Mutational refinement of a nanobody against a zinc-ribbon domain-containing protein

The target was a zinc-ribbon domain-containing protein from unclassified Candidatus Bathyarchaeota.

Target sequence: MSEKHSKSIPTQKLTGMQVVNSKGAIIGIVKDLAINPTNREVFLLIETKEGGNIEISLTDVSSIEDVILLAKSESEPPTPPLSTQTTTATIACSTCGSSLPAHAKFCAKCGSHLK

Starting nanobody, numbered sequentially along the chain: EVQLQASGGGLVQAGGSLRLSCAASGRTFSTFGIAWFRQAPGKEREFVTAINWILDSTSYTDSVKGRFTISRDNAKNTVYLEMNSLKPEDTAVYYCATGQRYSYNRYRLANFYDYWGQGTQVTVSS

The two are predicted to dock like this:
Amino acid sequence: MSEKHSKSIPTQKLTGMQVVNSKGAIIGIVKDLAINPTNREVFLLIETKEGGNIEISLTDVSSIEDVILLAKSESEPPTPPLSTQTTTATIACSTCGSSLPAHAKFCAKCGSHLK
Amino acid sequence: EVQLQASGGGLVQAGGSLRLSCAASGRTFSTFGIAWFRQAPGKEREFVTAINWILDSTSYTDSVKGRFTISRDNAKNTVYLEMNSLKPEDTAVYYCATGQRYSYNRYRLANFYDYWGQGTQVTVSS
């Protein structure tokens, strides 16, 4: 750890950092931060090796150390259901928006018929 | 402004196959990836599949997983959607889309993308 294990990083330190994906490929360097003022989502503005600029949400960053490591989670598709995959997919009730088991016939919250 | 061109649609019998193409102005895409959406008559536009060459990942909506395959050509200027075992429920106009920003929490949302191709009609007869 080159830093004193600080939990915050000044923006001037982020600028110029290399960005690496979870497979070890160098993506580019950080140019700036961008903020969506409506939902306050924060993005890294990255100049890629191919000469373009892209923005990657900070929620897709795994770690920030000597380089910025991008998360692997987007690259792991859902595993096929196994015998213990009983956490059912959910559906939203079209009437009240409640999250329900995918096979629900009625909304447990509002009582609407779903099928 | 990125101009996308989606092509390859057509009429096919159930169980058949089609390959759709999405190209960006004859060059390597300068974005993070491409998503395919489709819109059936009377329905909202829905996510189908996406490829992200920054994160080196692909993803599929459940109803097409195992039947559809998204890929990028070696020249990095075309994205393909191979559609196999087609069903009448796959009938829709298919659109490819891209943008300058990526978010795991938003990439399946149509309104997250800034640039869209013209759609290509896929019709699957029973």
């Amino acid at each position: 750890m080159s830093e004193k294990h600080s939990k915050s990083i000044p923006t001037q330190k982020l600028t110029g950092m290399q960005v690496v994906n979870s497979k070890g490929a160098i993506i580019g360097i950080v140019k700036d931060l961008a903020i969506n003022p409506t939902n306050r989502e924060v993005f890294l503005l990255i100049e890629t090796k191919e000469g373009g600029n892209i923005e990657i949400s900070l929620t897709d960053v795994s770690s920030i150390e000597d380089v910025i490591l991008l998360a692997k989670s987007e690259s792991e598709p859902p595993t096929p259901p196994l015998s213990t995959q009983t956490t059912t997919a959910t559906i939203a009730c079209s009437t009240c928006g409640s999250s329900l088991p995918a096979h629900a016939k009625f909304c447990a919250k509002c009582g609407s018929h779903l099928k | 402004e990125v101009q996308l061109q989606a092509s390859g649609g057509g009429l096919v019998q159930a169980g058949g196959s089609l390959r759709l193409s999405c190209a960006a102005s004859g060059r390597t895409f300068s974005t993070f990836g491409i998503a395919w959406f489709r819109q059936a008559p009377g329905k909202e536009r829905e996510f189908v599949t996406a490829i992200n060459w920054i994160l080196d990942s692909t993803s599929y909506t459940d109803s097409v997983k195992g039947r559809f395959t998204i890929s990028r050509d070696n020249a990095k200027n075309t994205v393909y959607l191979e559609m196999n075992s087609l069903k009448p429920e796959d009938t829709a106009v298919y659109y490819c889309a891209t943008g300058q920003r990526y978010s795991y929490n938003r990439y399946r949302l149509a309104n997250f993308y800034d640039y869209w191709g013209q759609g290509t009609q896929v019709t699957v007869s029973s």

All structures and outcomes described here were computational predictions, and none was confirmed by experiment.

1. In models of the complex, the L55Q+R106L variant bound far less favorably than the starting design, which remained the incumbent. Binder L55, in CDR2, had rested against target L70, and binder R106, in CDR3, had formed a salt bridge with target E41. The variant could not be placed reliably, and this round alone did not separate the two mutations.

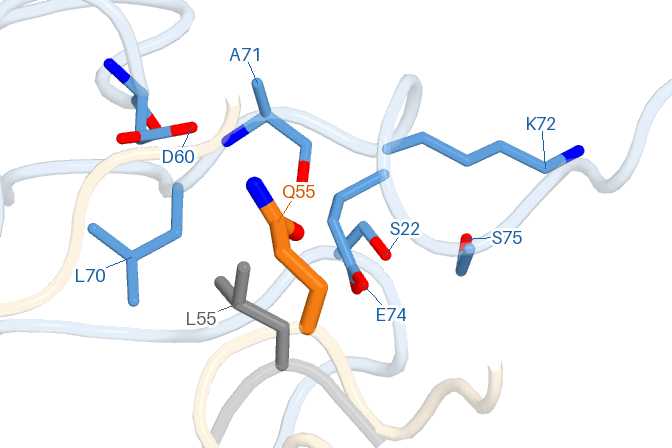
L55Q overlaid on the earlier pose near target L70, with the old side chain gray, the new one orange and target residues blue. Dashes in these pictures mark polar contacts in a single prediction; the text goes by what most predictions agree on, which may be fewer bonds.

2. With R101K+Y102L, the target was predicted to be held more weakly, and the pair was discarded. In CDR3, R101 had lain against target F43 and paired with target E55, while Y102 had made backbone hydrogen bonds to target E55 and S57 and touched target D60. No dependable structure emerged to show which contacts suffered.

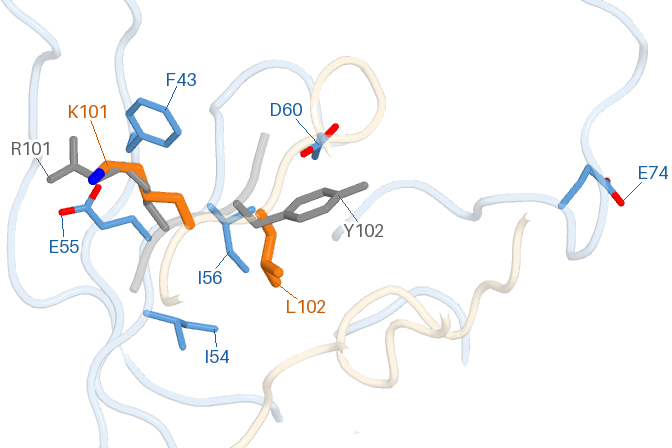
R101K+Y102L beside target F43, E55 and D60.

3. The L55Q+S57K binder was computed to bind far more weakly than the incumbent and was set aside. Binder S57, in CDR2, had sat against target E74 and S75, but the variant's placement was uncertain. Both designs containing L55Q had now fared badly, suggesting that a polar amide was a poor partner for hydrophobic target L70.

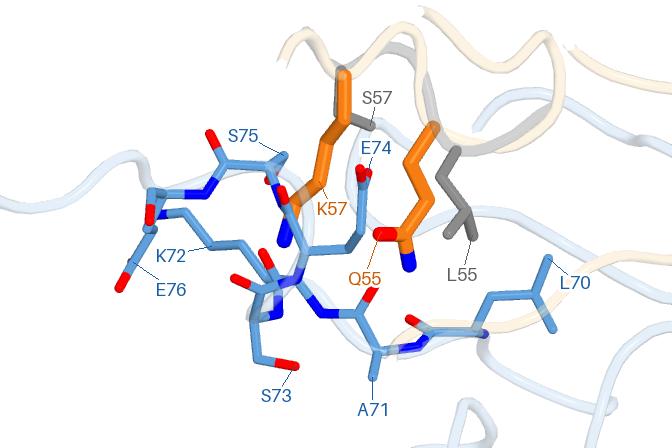
L55Q+S57K overlaid on the earlier pose near target L70, E74 and S75.

4. The modelled S30T+R101K variant bound far less favorably, leaving the incumbent unchanged. Binder S30, in CDR1, had only grazed target G52, N53 and I54, and the new contacts could not be assigned. The recurrence of R101K hinted that lysine substituted poorly beside target F43 and E55 despite keeping the charge, although it was never tested alone.

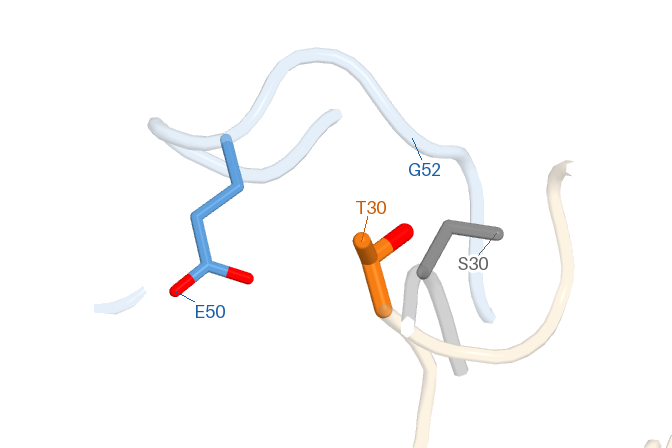
S30T overlaid on the earlier pose near target E50 and G52.

5. Adopting Q100D was expected to loosen the hold on the target greatly, so glutamine was retained. Binder Q100, in CDR3, had been hydrogen bonded to target E55, backbone to backbone. The variant had no trustworthy pose, but a negative charge so close to that glutamate may have disturbed the pairing.

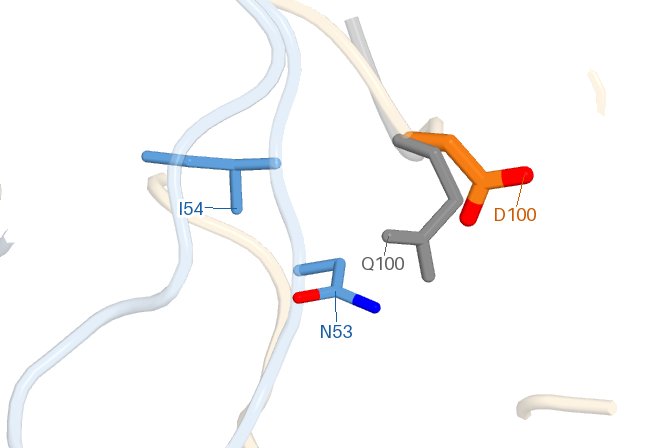
Q100D overlaid on the earlier pose near target N53 and I54.

6. I54L+N105S gave weaker predicted binding than the incumbent and was dropped. Binder I54, in CDR2, had nestled against target I27 and I54, with a hydrogen bond from its backbone to target N21. Binder N105, in CDR3, had scarcely reached target T59. The hydrophobic patch may have preferred the branching of isoleucine, but the paired mutations and an unresolved pose left this tentative.

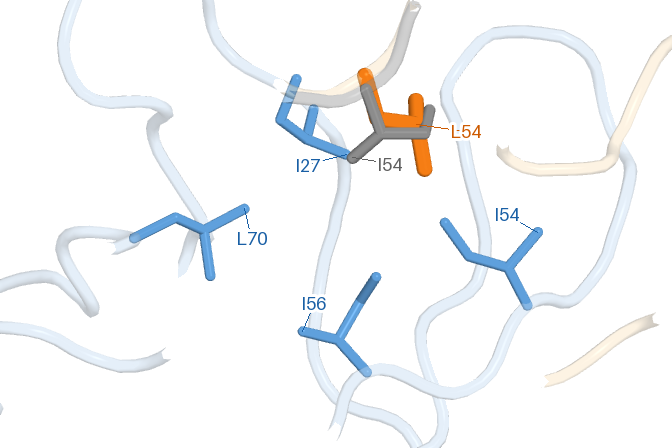
I54L overlaid on the earlier pose among target I27, I54, I56 and L70.

7. In the computed complex, R106L alone bound more favorably and became the incumbent. The salt bridge to target E41 disappeared, and leucine only brushed target N39 and E41. The binder shifted, so that its Q100 gained a hydrogen bond to the backbone of target N53 while its Y104 left target E74. The benefit plausibly came from this repositioning. The result also implicated L55Q as the damaging mutation in round 1.

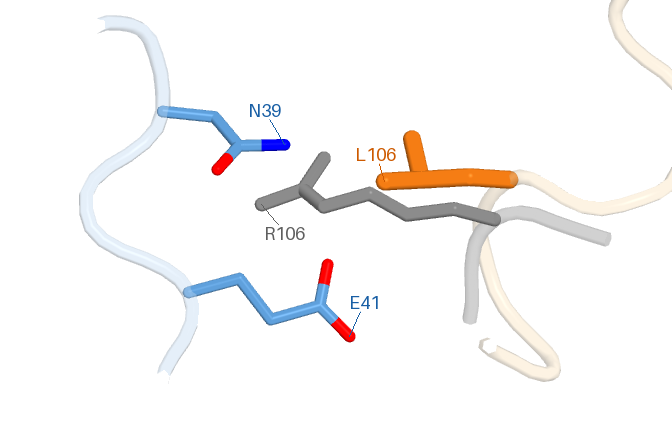
R106L beside target N39 and E41.

8. With D56E added, the target was predicted to be held far more weakly, and the incumbent stood. Binder D56, in CDR2, had lain against target K23 and formed a salt bridge with it. Glutamate, with the same charge and one more methylene, found no stable contact, and the pose moved. Losing that anchor probably contributed in this background.

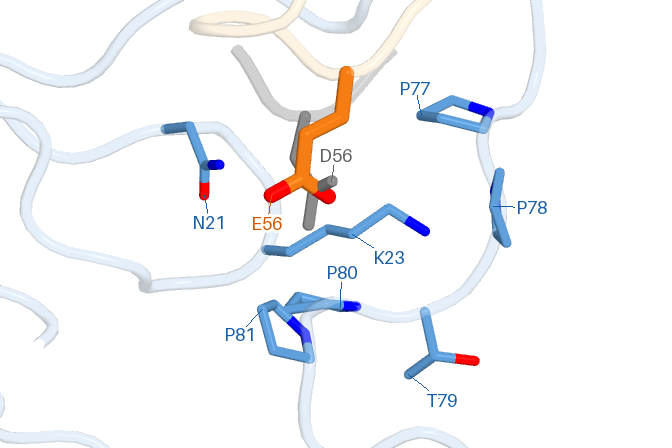
D56E with target N21, K23 and P77 to P81.

9. The Y102R+S103H binder was computed to bind far more weakly than the incumbent and was rejected. Binder Y102 had paired with the target strand bearing E55 and S57, while binder S103 had hydrogen bonded to target E41 and touched target F43. Replacing the aromatic ring and enlarging its neighbor may have disrupted this part of CDR3, but no reliable pose was available to confirm it.

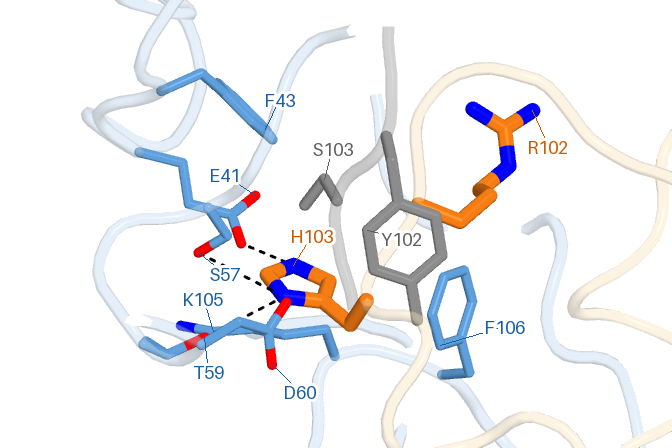
Y102R+S103H near target E41, F43, S57 and D60.

10. In models of the complex, D56E+Y104R bound more favorably, and both mutations were carried forward. In CDR3, Y104 had offered only a backbone hydrogen bond to target D60. Arginine kept it, added a salt bridge to the same residue, lay against target T59, D60 and E74, and hydrogen bonded to the target backbone at T59 and K72. Binder E56 touched target K23 without the former salt bridge and hydrogen bonded to target N21. Only Y104R distinguished this variant from that of round 8, so it accounted for the reversal, probably because a long, positive hydrogen bond donor suited these acidic loops.

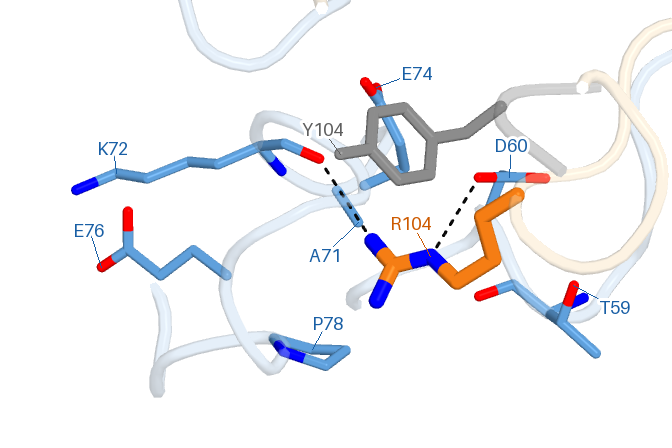
Y104R among target T59, D60, K72 and E74.

11. Adopting L55K+R104I was expected to weaken the hold greatly, and neither mutation was kept. Binder K55 gave up the contact with target L70 for a salt bridge to target D60 and a hydrogen bond to the backbone of target K72. Binder I104 still touched target D60 and bonded to it through the backbone, but lacked arginine's other interactions. Binder E56 also lost its bond to target N21, and binder S103 its contact with target F43. The new lysine contacts apparently could not compensate.

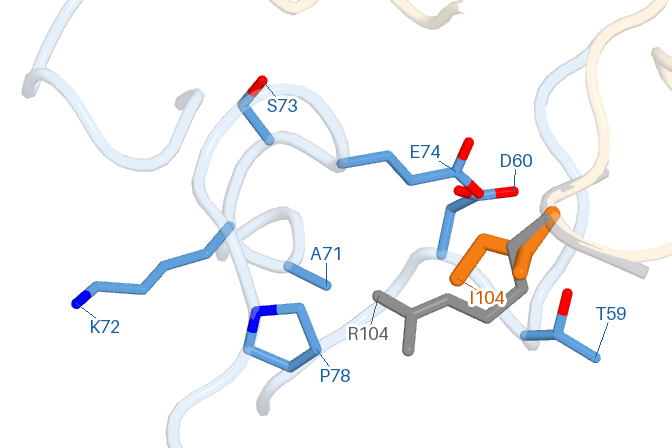
R104I among target T59, D60, K72 and E74.

12. The R101S binder was predicted to bind about as strongly as the incumbent, which stayed in place. By this stage binder R101 lay against target F43 and E55 without its original salt bridge. Serine preserved the contact with the former and hydrogen bonded to the latter, suggesting that neither length nor positive charge was needed here.

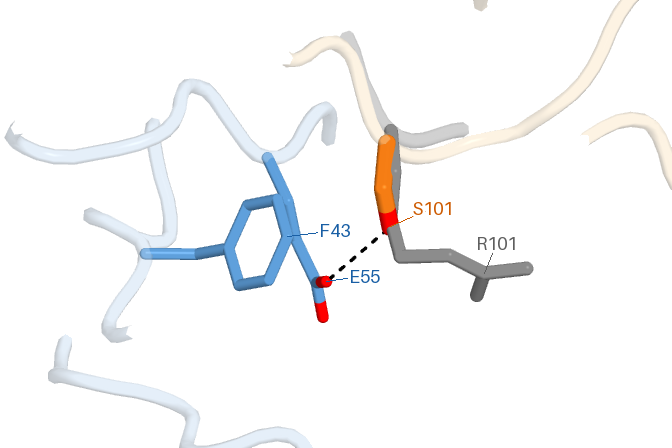
R101S beside target F43 and E55.

13. The modelled S103D+N105S variant bound about as favorably as the incumbent and was not adopted. Binder D103 exchanged serine's contacts with target E41 and F43 for packing and a hydrogen bond at target S57, close to the like charges of target E41 and D60. Binder S105 made no lasting contact. As the pose shifted, binder K65 gained a salt bridge to target E76 and binder R104 stopped packing against target T59. These gains and losses may have cancelled.

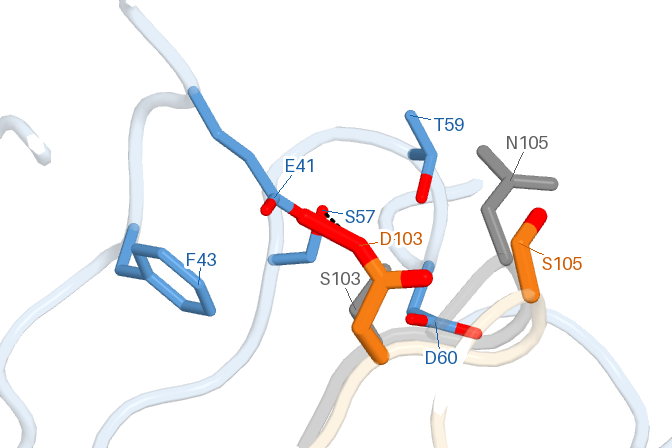
S103D+N105S near target E41, S57, T59 and D60.

14. With T31D+L55I, the target was predicted to be held more weakly, and the incumbent was retained. In CDR1, T31 had grazed target I54, whereas aspartate found no steady partner. Binder I55 kept target L70 and also reached target I56. In the altered pose, binder F32 met target I54, binder L106 met target E41, and binder E56 formed a salt bridge with target K23. However, hydrogen bonds from binder S30 and E56 to target N53 and N21, respectively, were lost, as was the contact of binder S57 with target S73. Neither mutation could be blamed individually.

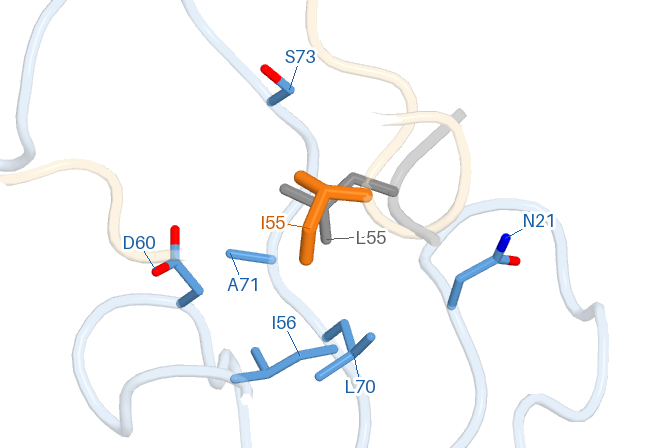
L55I near target I56 and L70.

15. F29S+R101S gave stronger computed binding and became the incumbent. In CDR1, F29 had lightly touched target T48 and G52, and serine remained similarly peripheral while also skimming target E50 and N53. Binder S101 again touched target F43 and hydrogen bonded to target E55. Because R101S alone had been neutral, the gain pointed to F29S, at least alongside S101, although its faint contacts did not explain why.

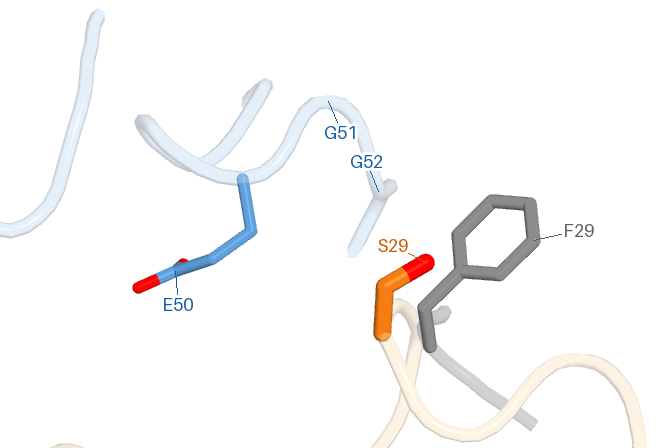
F29S near target E50, G51 and G52.

The best design overall carried F29S+D56E+R101S+Y104R+R106L. It was predicted to bind far better than the starting nanobody, with a confidently modelled interface.

Final sequence: EVQLQASGGGLVQAGGSLRLSCAASGRTSSTFGIAWFRQAPGKEREFVTAINWILESTSYTDSVKGRFTISRDNAKNTVYLEMNSLKPEDTAVYYCATGQSYSRNLYRLANFYDYWGQGTQVTVSS

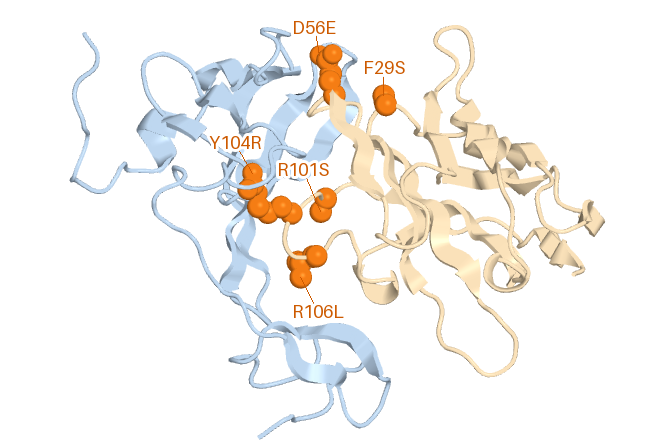
The final complex, with the target pale blue, the binder pale orange and side chains that differ from the start as orange spheres.

Taken together, the predictions favored a binder whose CDR3 paired its backbone, through Q100 and Y102, with target E55 and S57. Around this pairing, they favored arginine at binder position 104 against target T59 and D60. They accepted small hydroxyl side chains at 101 and 103, which bonded to target E55 and E41 and joined binder F112 around target F43. In CDR2, the preferred design placed hydrophobic I54 and L55 on the patch formed by target I27, I54, I56 and L70. Polar binder residues S30, E56 and S57 added hydrogen bonds to target N53, N21 and S73, respectively. Serine at binder position 29 and leucine at 106 were favored despite making little contact.

The predictions argued against glutamine at binder position 55, aspartate at 100, and glutamate at 56 unless R104 accompanied it. Lysine at 55 or 101 and replacement of binder I54, Y102 or R104 were also disfavored, though only as parts of paired mutations. Chemically conservative substitutions were not reliably safe, and an added salt bridge did not ensure tighter predicted binding when established contacts were lost.